User: The target is a Streptomyces lasso peptide biosynthesis chaperone of the PqqD family, or possibly one domain of it. The site spans several strands, neighbouring loops and a helical surface.

Target: MTMTLRPGVVTADTEYGMALLDQNSGEYFTLNPTAALIVRTLLDGTSRQQAVTTLTDRYDVTAEQVQEDITRILQELHAARLLAA

Starting binder, a 126-residue nanobody: QVQLVESGGGLVQAGGSLRLSCAASGRTESIDLMGWFRQAPGKEREIVGAIPVRDDTTYYADSVRGRVTISRDYAQNTVYLQMNSLKPEDTAVYYCAAYLPPRGSGYSLRKLDLYWGQGTQVTVSS

This is the structural model for those sequences.
């Protein structure tokens, strides 16, 4: 499964993470550094499993922790209506 | 509280140019981003573009890309919208907007609070 943002949602890297602007609504969001890293990895077209592998290979974190963080941020993005169906 | 006052609107011929200004006052130190929106008669308000206070990445809607420029002064309390090659479909009320961090808990994803000015009319004649 590949994560895709809704059409009209644009992103930018920031010094503290990532910013998202929903051009449809004009709403603006920020992601903290950990969430921004996860979102960047998923937006590169990687699967959830590939993202887990990439992050555990690069950082001192468990696959379990990465899976939990991915679940949480995807839920937050969904609740904010930032994800494509 | 943040107060936003737009100016520079008016009547202009198609193909012409217009520069809008937005002065922010009040608690401006908390502003993370400023932007411009517009609302044409019978349409929903839409973003024109936005400029973050702390970096150079400016966002422009596809409908105006290449024809508008958002800039700010060094005080970062005033933002400008330079509009060129104006078309009749650019006729709208243009609103300045400011985005401030929300109060409350820190989620991984945070939605900024949005504040509006009163708007300034731009009319482009054919």
């Amino acid at each position: 499964m590949t994560m895709t943002l809704r059409p009209g949602v644009v992103t930018a890297d920031t010094e503290y993470g990532m910013a998202l602007l929903d051009q449809n609504s004009g709403e603006y969001f920020t992601l903290n550094p950990t969430a921004a890293l996860i979102v960047r990895t998923l937006l590169d077209g990687t699967s959830r499993q590939q993202a887990v592998t990439t992050l555990t290979d690069r950082y001192d974190v468990t696959a379990e922790q990465v899976q939990e963080d991915i679940t949480r941020i995807l839920q937050e993005l969904h609740a904010a209506r930032l994800l494509a169906a | 509280q943040v107060q936003l006052v737009e100016s520079g609107g008016g009547l202009v011929q198609a193909g012409g140019s217009l520069r809008l200004s937005c002065a922010a006052s009040g608690r401006t130190e908390s502003i993370d981003l400023m932007g411009w929106f517009r609302q044409a008669p019978g349409k929903e308000r839409e973003i024109v573009g936005a400029i973050p206070v702390r970096d150079d990445t400016t966002y422009y809607a596809d409908s105006v890309r290449g024809r508008v420029t958002i800039s700010r002064d060094y005080a970062q309390n005033t933002v400008y919208l330079q509009m060129n090659s104006l078309k009749p479909e650019d006729t709208a009320v243009y609103y300045c907007a400011a985005y401030l961090p929300p109060r409350g808990s820190g989620y991984s994803l945070r939605k900024l609070d949005l504040y509006w000015g009163q708007g300034t009319q731009v009319t482009v004649s054919s």

How should I read the comparisons?

Reply: Every structure and binding outcome here is computed, and none is measured. Each variant carries replacements in the binder and is compared with the parent, the best design so far. Numbering runs sequentially along each chain and follows no antibody scheme.

User: In CDR3, Leu109 lies against target Phe29, Leu31, Glu76, Leu77 and Leu82, with a backbone hydrogen bond to Glu76. Leu112 touches target Tyr28 and pairs with its backbone. Is the variant combining p.Leu109Met and p.Leu112Pro expected to keep, gain or lose binding?

Reply: It is likely to lose a great deal, and no reliable complex emerges. Proline lacks the amide hydrogen used in backbone pairing, which may matter, but the two replacements cannot be judged separately.

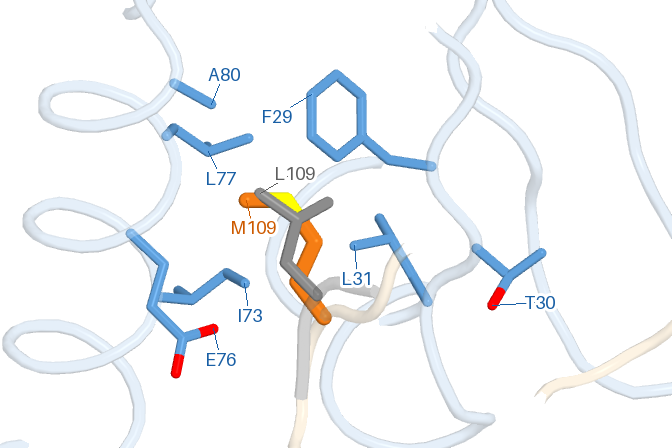
The p.Leu109Met replacement near target Phe29, Leu31 and Leu77, with the old side chain gray, the new one orange and target residues blue. Dashes in these pictures mark polar contacts in a single prediction; the text follows the consensus of the predictions, so the two can differ.

User: Tyr99, also in CDR3, rests on target Tyr28 and hydrogen bonds to the backbone of target Gly26. True or false: p.Tyr99Leu is predicted to bind less tightly than the parent.

Reply: True, far less tightly, with no dependable placement on the target. Leucine has neither the ring nor the hydroxyl, so it probably gives up both interactions.

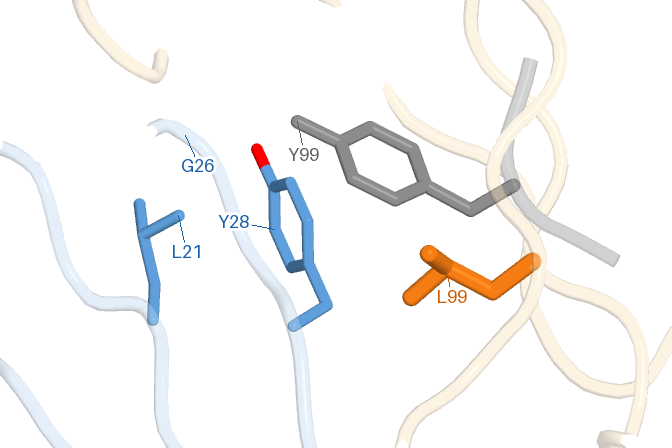
The p.Tyr99Leu replacement beside target Leu21, Gly26 and Tyr28.

User: Ser108 in CDR3 uses its backbone to hydrogen bond with target Asn32 and Glu76. How does modelled binding shift, if at all, with p.Ser108Gly?

Reply: It doesn't shift appreciably. Glycine keeps both bonds, and binder Tyr107 now touches target Arg72. The serine side chain appears dispensable.

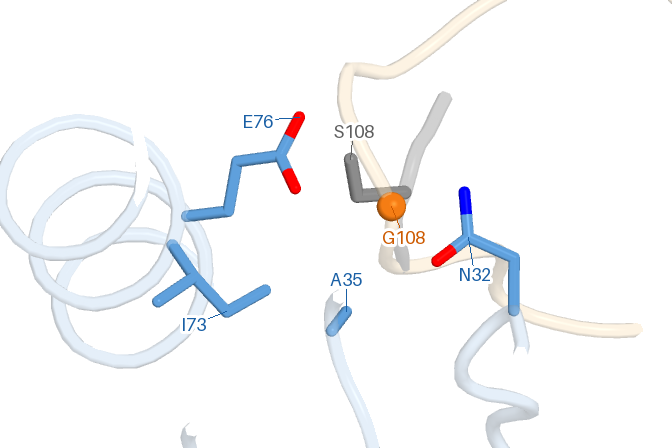
The p.Ser108Gly replacement with target Asn32, Ala35, Ile73 and Glu76.

User: Lys111 in CDR3 lies along target Glu27 and Phe29, forming a salt bridge with the glutamate. Does p.Lys111Phe outperform the parent in predicted binding?

Reply: No, it underperforms badly, and its binding mode is unresolved. Phenylalanine offers a nonpolar surface but no charge to complement Glu27, a plausible reason for the loss.

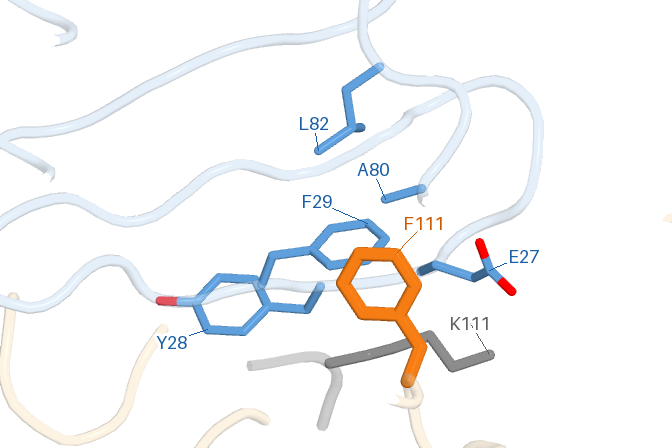
The p.Lys111Phe variant laid onto the earlier design's pose, near target Glu27 and Phe29.

User: Back at Ser108, with its backbone bonds to target Asn32 and Glu76, is p.Ser108Tyr expected to keep, gain or lose binding?

Reply: It is likely to keep it. Both bonds persist, while the tyrosine lies against target Ala35, Asp69, Arg72, Ile73 and Glu76 and hydrogen bonds to Asp69. The backbone of binder Tyr107 also bonds to target Asn32. These extra contacts bring no clear advantage, so the parent stays.

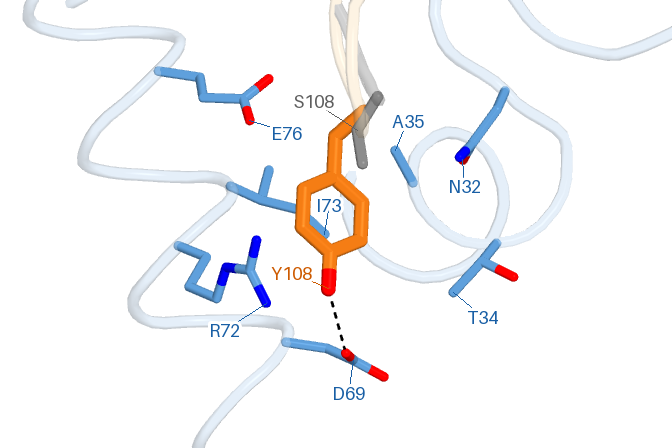
The p.Ser108Tyr replacement among target Asn32, Asp69, Arg72 and Ile73.

User: Leu114 in CDR3 only grazes target Gly26. True or false: p.Leu114Arg is predicted to bind less tightly than the parent.

Reply: False; the prediction is much tighter binding, and this variant becomes the parent. Arginine rests against target Gly26 and hydrogen bonds to the backbones of Ser25 and Gly26, while binder Leu112 gains contact with target Thr30. A long side chain tipped with hydrogen bond donors probably suits the carbonyls of this turn.

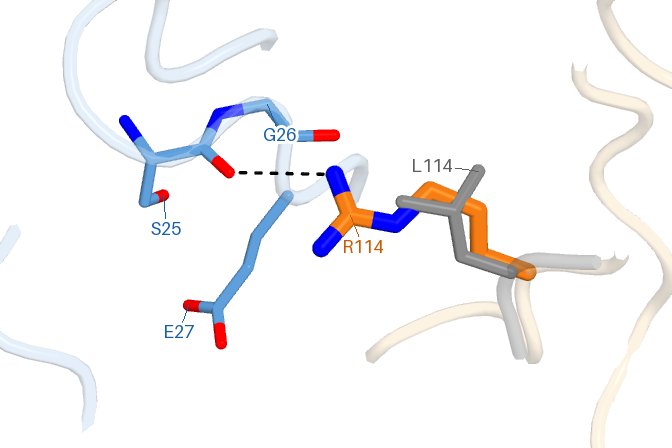
The p.Leu114Arg replacement beside target Ser25, Gly26 and Glu27.

User: Leu109 sits in the largely nonpolar pocket around target Phe29, Leu31, Leu77 and Leu82, and its backbone bonds to target Glu76. How does modelled binding shift with p.Leu109Phe?

Reply: It shifts plainly downward. The ring touches the same residues and adds target Ala80, but the bond to Glu76 disappears. The bulkier side chain may displace the backbone in this parent.

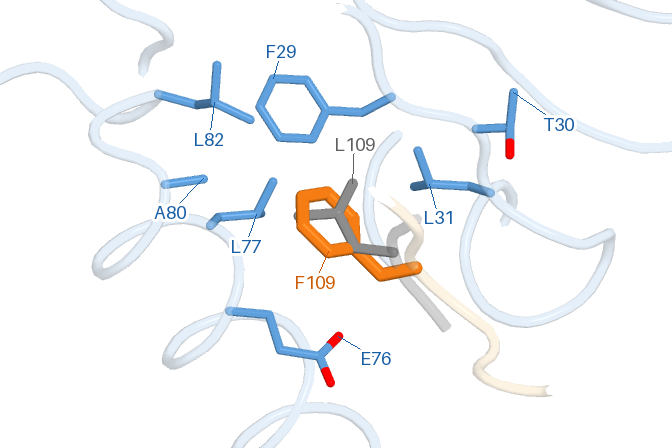
The p.Leu109Phe replacement among target Phe29, Leu31, Glu76, Leu77 and Ala80.

User: In this parent, Ser108's steady contact is its backbone pairing with target Asn32. Does p.Ser108Asp outperform the parent in predicted binding?

Reply: No, they perform alike. Aspartate keeps the pairing, adds a hydrogen bond to Asn32, touches target Ala35 and Ile73, and forms a salt bridge with target Arg72. It also approaches the negative charge of target Glu76, which may offset those gains.

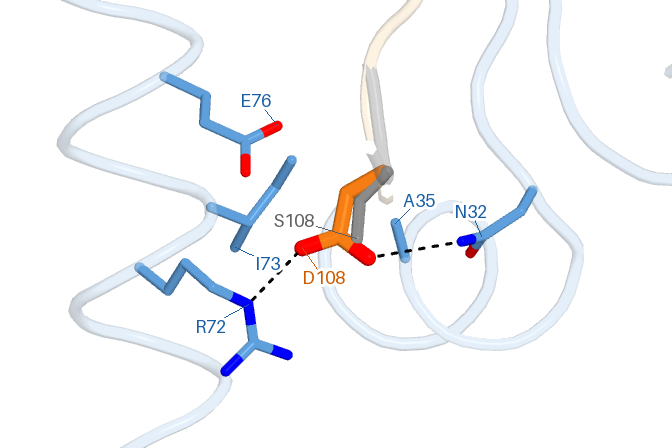
The p.Ser108Asp replacement near target Asn32, Arg72 and Glu76.

User: Leu112 now lies across target Tyr28, Phe29 and Thr30, pairing with the Tyr28 backbone. Is p.Leu112Gly expected to keep, gain or lose binding?

Reply: It is likely to lose heavily, with no credible docked arrangement. Glycine can still form backbone bonds, so the inference is that leucine's packing, or its lower flexibility, holds this segment against the target strand.

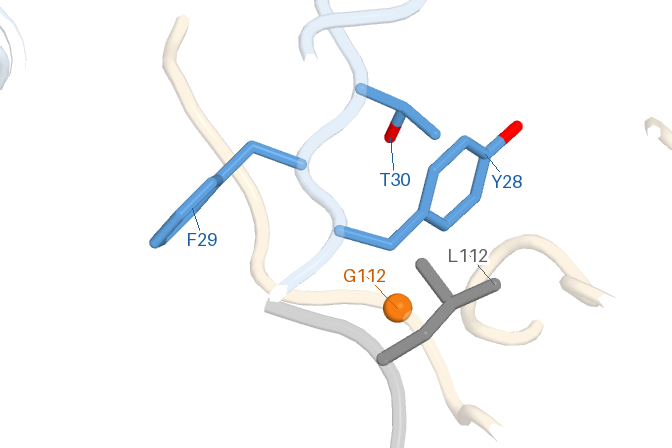
The p.Leu112Gly replacement opposite target Tyr28, Phe29 and Thr30.

User: Leu109 still fills the pocket by target Phe29, Leu31 and Leu77. True or false: p.Leu109Arg is predicted to bind less tightly than the parent.

Reply: True, by a wide margin, and the binder has no trustworthy position. Burying a charge among nonpolar side chains is probably too costly, even with target Glu76 nearby.

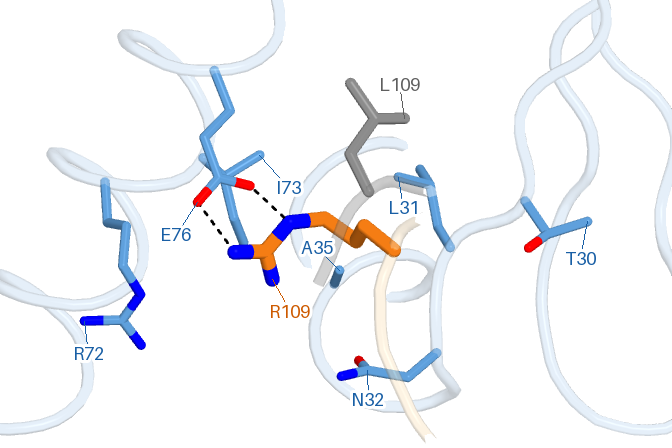
The p.Leu109Arg replacement near target Leu31, Ile73 and Glu76.

User: Thr57 in CDR2 has no consistent target contact, and Tyr107 in CDR3 just brushes target Glu76. How does modelled binding shift with p.Thr57Ile and p.Tyr107Gly together?

Reply: It shifts plainly upward, and both replacements enter the parent. Ile57 still lacks a consistent partner and Gly107 only skims target Glu76, so the contacts don't explain the gain. Neither replacement can be credited alone.

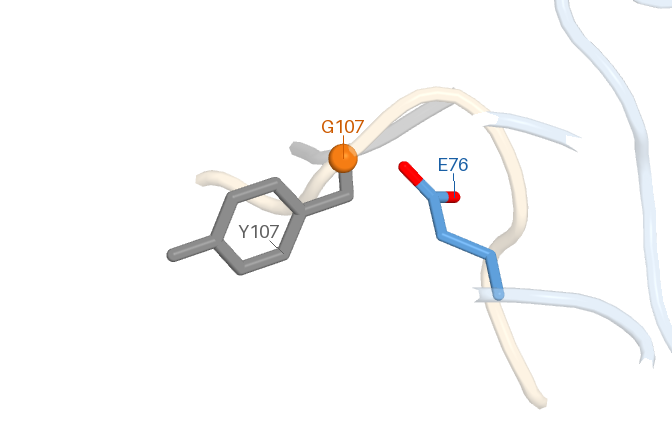
The p.Tyr107Gly replacement beside target Glu76.

User: Lys111 retains its salt bridge to target Glu27 and its contact with target Phe29. Does p.Lys111Tyr outperform the parent in predicted binding?

Reply: No, it falls far short, and no convincing complex forms. Adding a hydroxyl to the ring is no remedy. Both aromatic results suggest a need for lysine's charge, its slender shape, or both.

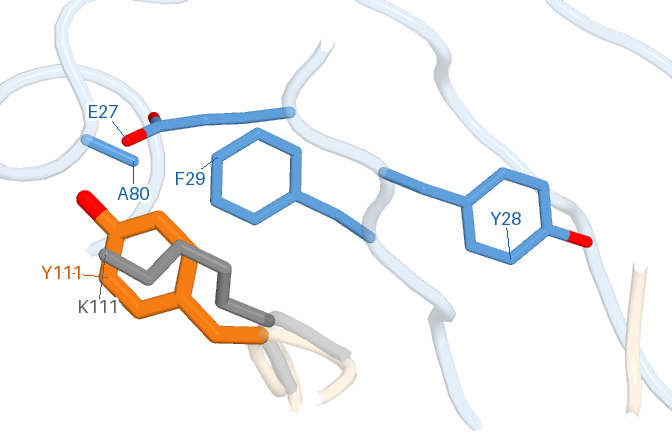
The p.Lys111Tyr replacement near target Glu27, Tyr28 and Phe29.

User: Arg110 in CDR3 pairs backbone to backbone with target Thr30. Is p.Arg110Ile expected to keep, gain or lose binding?

Reply: It is likely to keep it, leaving the parent unchanged. Isoleucine preserves the pairing, and binder Leu112 picks up contact with target Phe29. This position seems to work through its main chain.

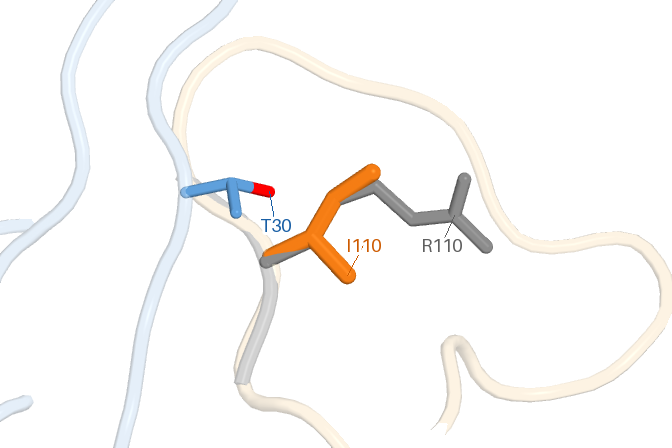
The p.Arg110Ile replacement opposite target Thr30.

User: Leu33 in CDR1 leans on target Tyr28. True or false: p.Leu33Met is predicted to bind less tightly than the parent.

Reply: False; predicted binding is roughly equal. Methionine covers the same ring, while binder Tyr59 and Leu112 add contacts with target Val10 and Phe29, respectively. Either nonpolar side chain seems adequate, and leucine stays.

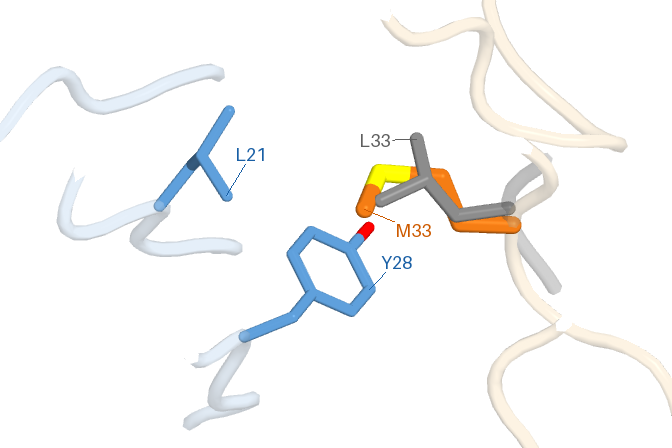
The p.Leu33Met replacement beside target Leu21 and Tyr28.

User: Pro52 in CDR2 has no lasting contact with the target. How does modelled binding shift with p.Pro52Ile?

Reply: It shifts plainly upward, giving a new parent. Isoleucine only lightly touches target Ala12, Thr14, Ala19 and Tyr28. However, binder Asp32 now contacts and hydrogen bonds to target Tyr28, and binder Asp55 meets target Thr14. Replacing the rigid proline may let the neighbouring loops settle closer.

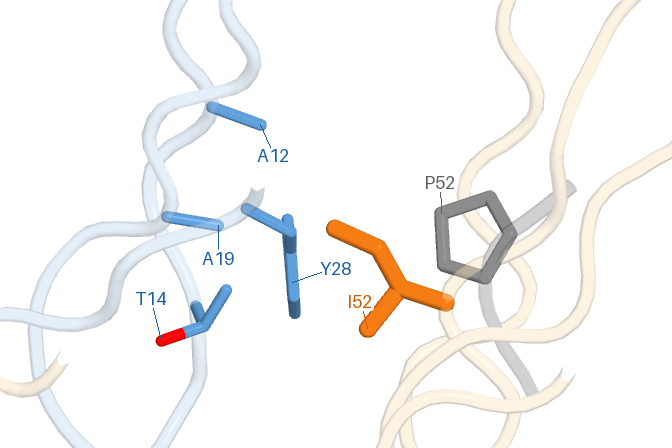
The p.Pro52Ile replacement among target Ala12, Thr14, Ala19 and Tyr28.

User: Leu109 has the same pocket and backbone bond to target Glu76 in this parent. Does p.Leu109Phe outperform the parent in predicted binding here?

Reply: No, they perform alike, so leucine remains. Phenylalanine again reaches target Ala80 and forfeits the Glu76 bond, and binder Leu112 loses contact with target Phe29. Losing that bond evidently need not be costly, and the contacts don't explain why the two parents respond differently.

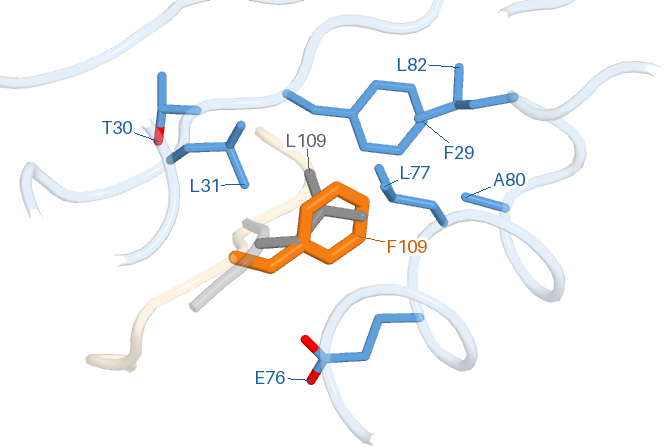
The p.Leu109Phe replacement near target Phe29, Leu31, Leu77, Ala80 and Leu82.

User: With Leu109 still nestled against target Phe29, Leu31, Glu76, Leu77 and Leu82, is p.Leu109Asp expected to keep, gain or lose binding?

Reply: It is likely to lose binding, by a clear margin. Aspartate makes no stable contact, and binder Ser108 loses its bonds to target Asn32 and Arg72. Binder Arg110 now touches target Leu31 and forms a salt bridge with Glu76, close to the like charge of Arg72. The loop apparently rearranges to avoid burying a carboxylate.

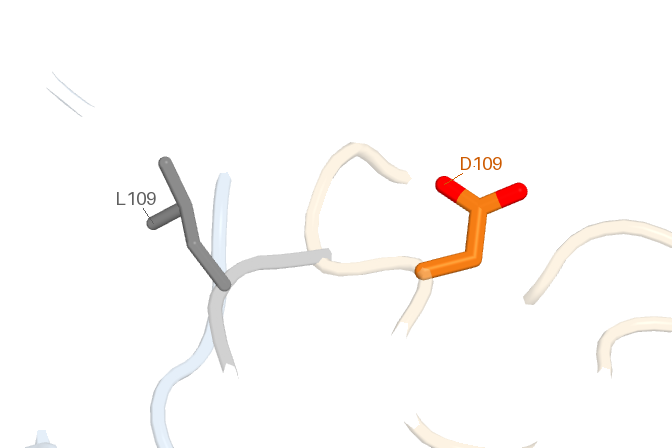
The p.Leu109Asp replacement, with the old binder laid onto the new pose and no target residue close enough to draw.

User: Arg54 in CDR2 forms a salt bridge with target Glu15, and touches and hydrogen bonds to target Tyr16. Ser108 bonds to target Asn32, Arg72 and Glu76. True or false: p.Arg54Gln with p.Ser108Tyr is predicted to bind less tightly than the parent.

Reply: False; predicted binding is roughly equal, and neither is carried forward. Gln54 makes just a hydrogen bond to target Glu15. Tyr108 keeps its backbone bonds, trades the hydrogen bond with target Arg72 for one with Asp69, and spreads over the helical surface. The effects could cancel, or both could be small.

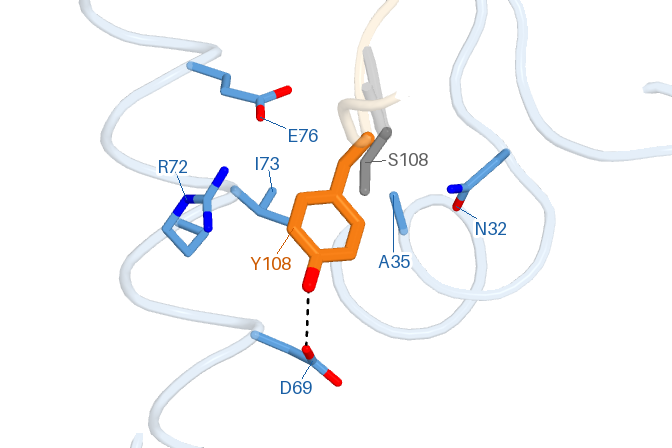
The p.Ser108Tyr replacement with target Asn32, Ala35, Asp69, Arg72 and Ile73.

User: Which design comes out best overall?

Reply: The one carrying p.Pro52Ile, p.Thr57Ile, p.Tyr107Gly and p.Leu114Arg. It is predicted to bind far better than the starting nanobody, with a confidently modelled interface in which Ile57 now rests on target Ala12.

Final binder: QVQLVESGGGLVQAGGSLRLSCAASGRTESIDLMGWFRQAPGKEREIVGAIIVRDDITYYADSVRGRVTISRDYAQNTVYLQMNSLKPEDTAVYYCAAYLPPRGSGGSLRKLDRYWGQGTQVTVSS

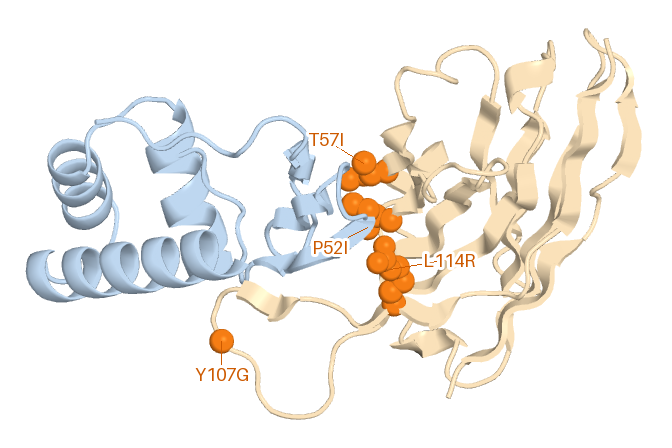
The whole final complex, with the target pale blue, the binder pale orange and side chains that differ from the start as orange spheres.

User: What does this target want from a binder?

Reply: The predictions favor a CDR3 that runs along the target strand, with binder positions 108, 110 and 112 pairing with the backbones of target Asn32, Thr30 and Tyr28. The side chains at 108 and 110 tolerate change, but extra contacts at 108 earn little.

Other binder positions are more demanding. The predictions favor leucine at 109 for the nonpolar pocket, lysine at 111 beside target Glu27, leucine at 112 across the strand, and tyrosine at 99 against target Tyr28 and Gly26. Arginine at 114, bonding to the backbone of the target's Ser25 and Gly26 turn, gives the largest predicted gain. Around this core, they favor a nonpolar residue at 33, isoleucine at 52, and Ile57 with Gly107 as a pair.

They disfavor either charge at 109, aromatic rings at 111, leucine at 99, glycine at 112, and Met109 combined with Pro112. Phenylalanine at 109 is at best neutral.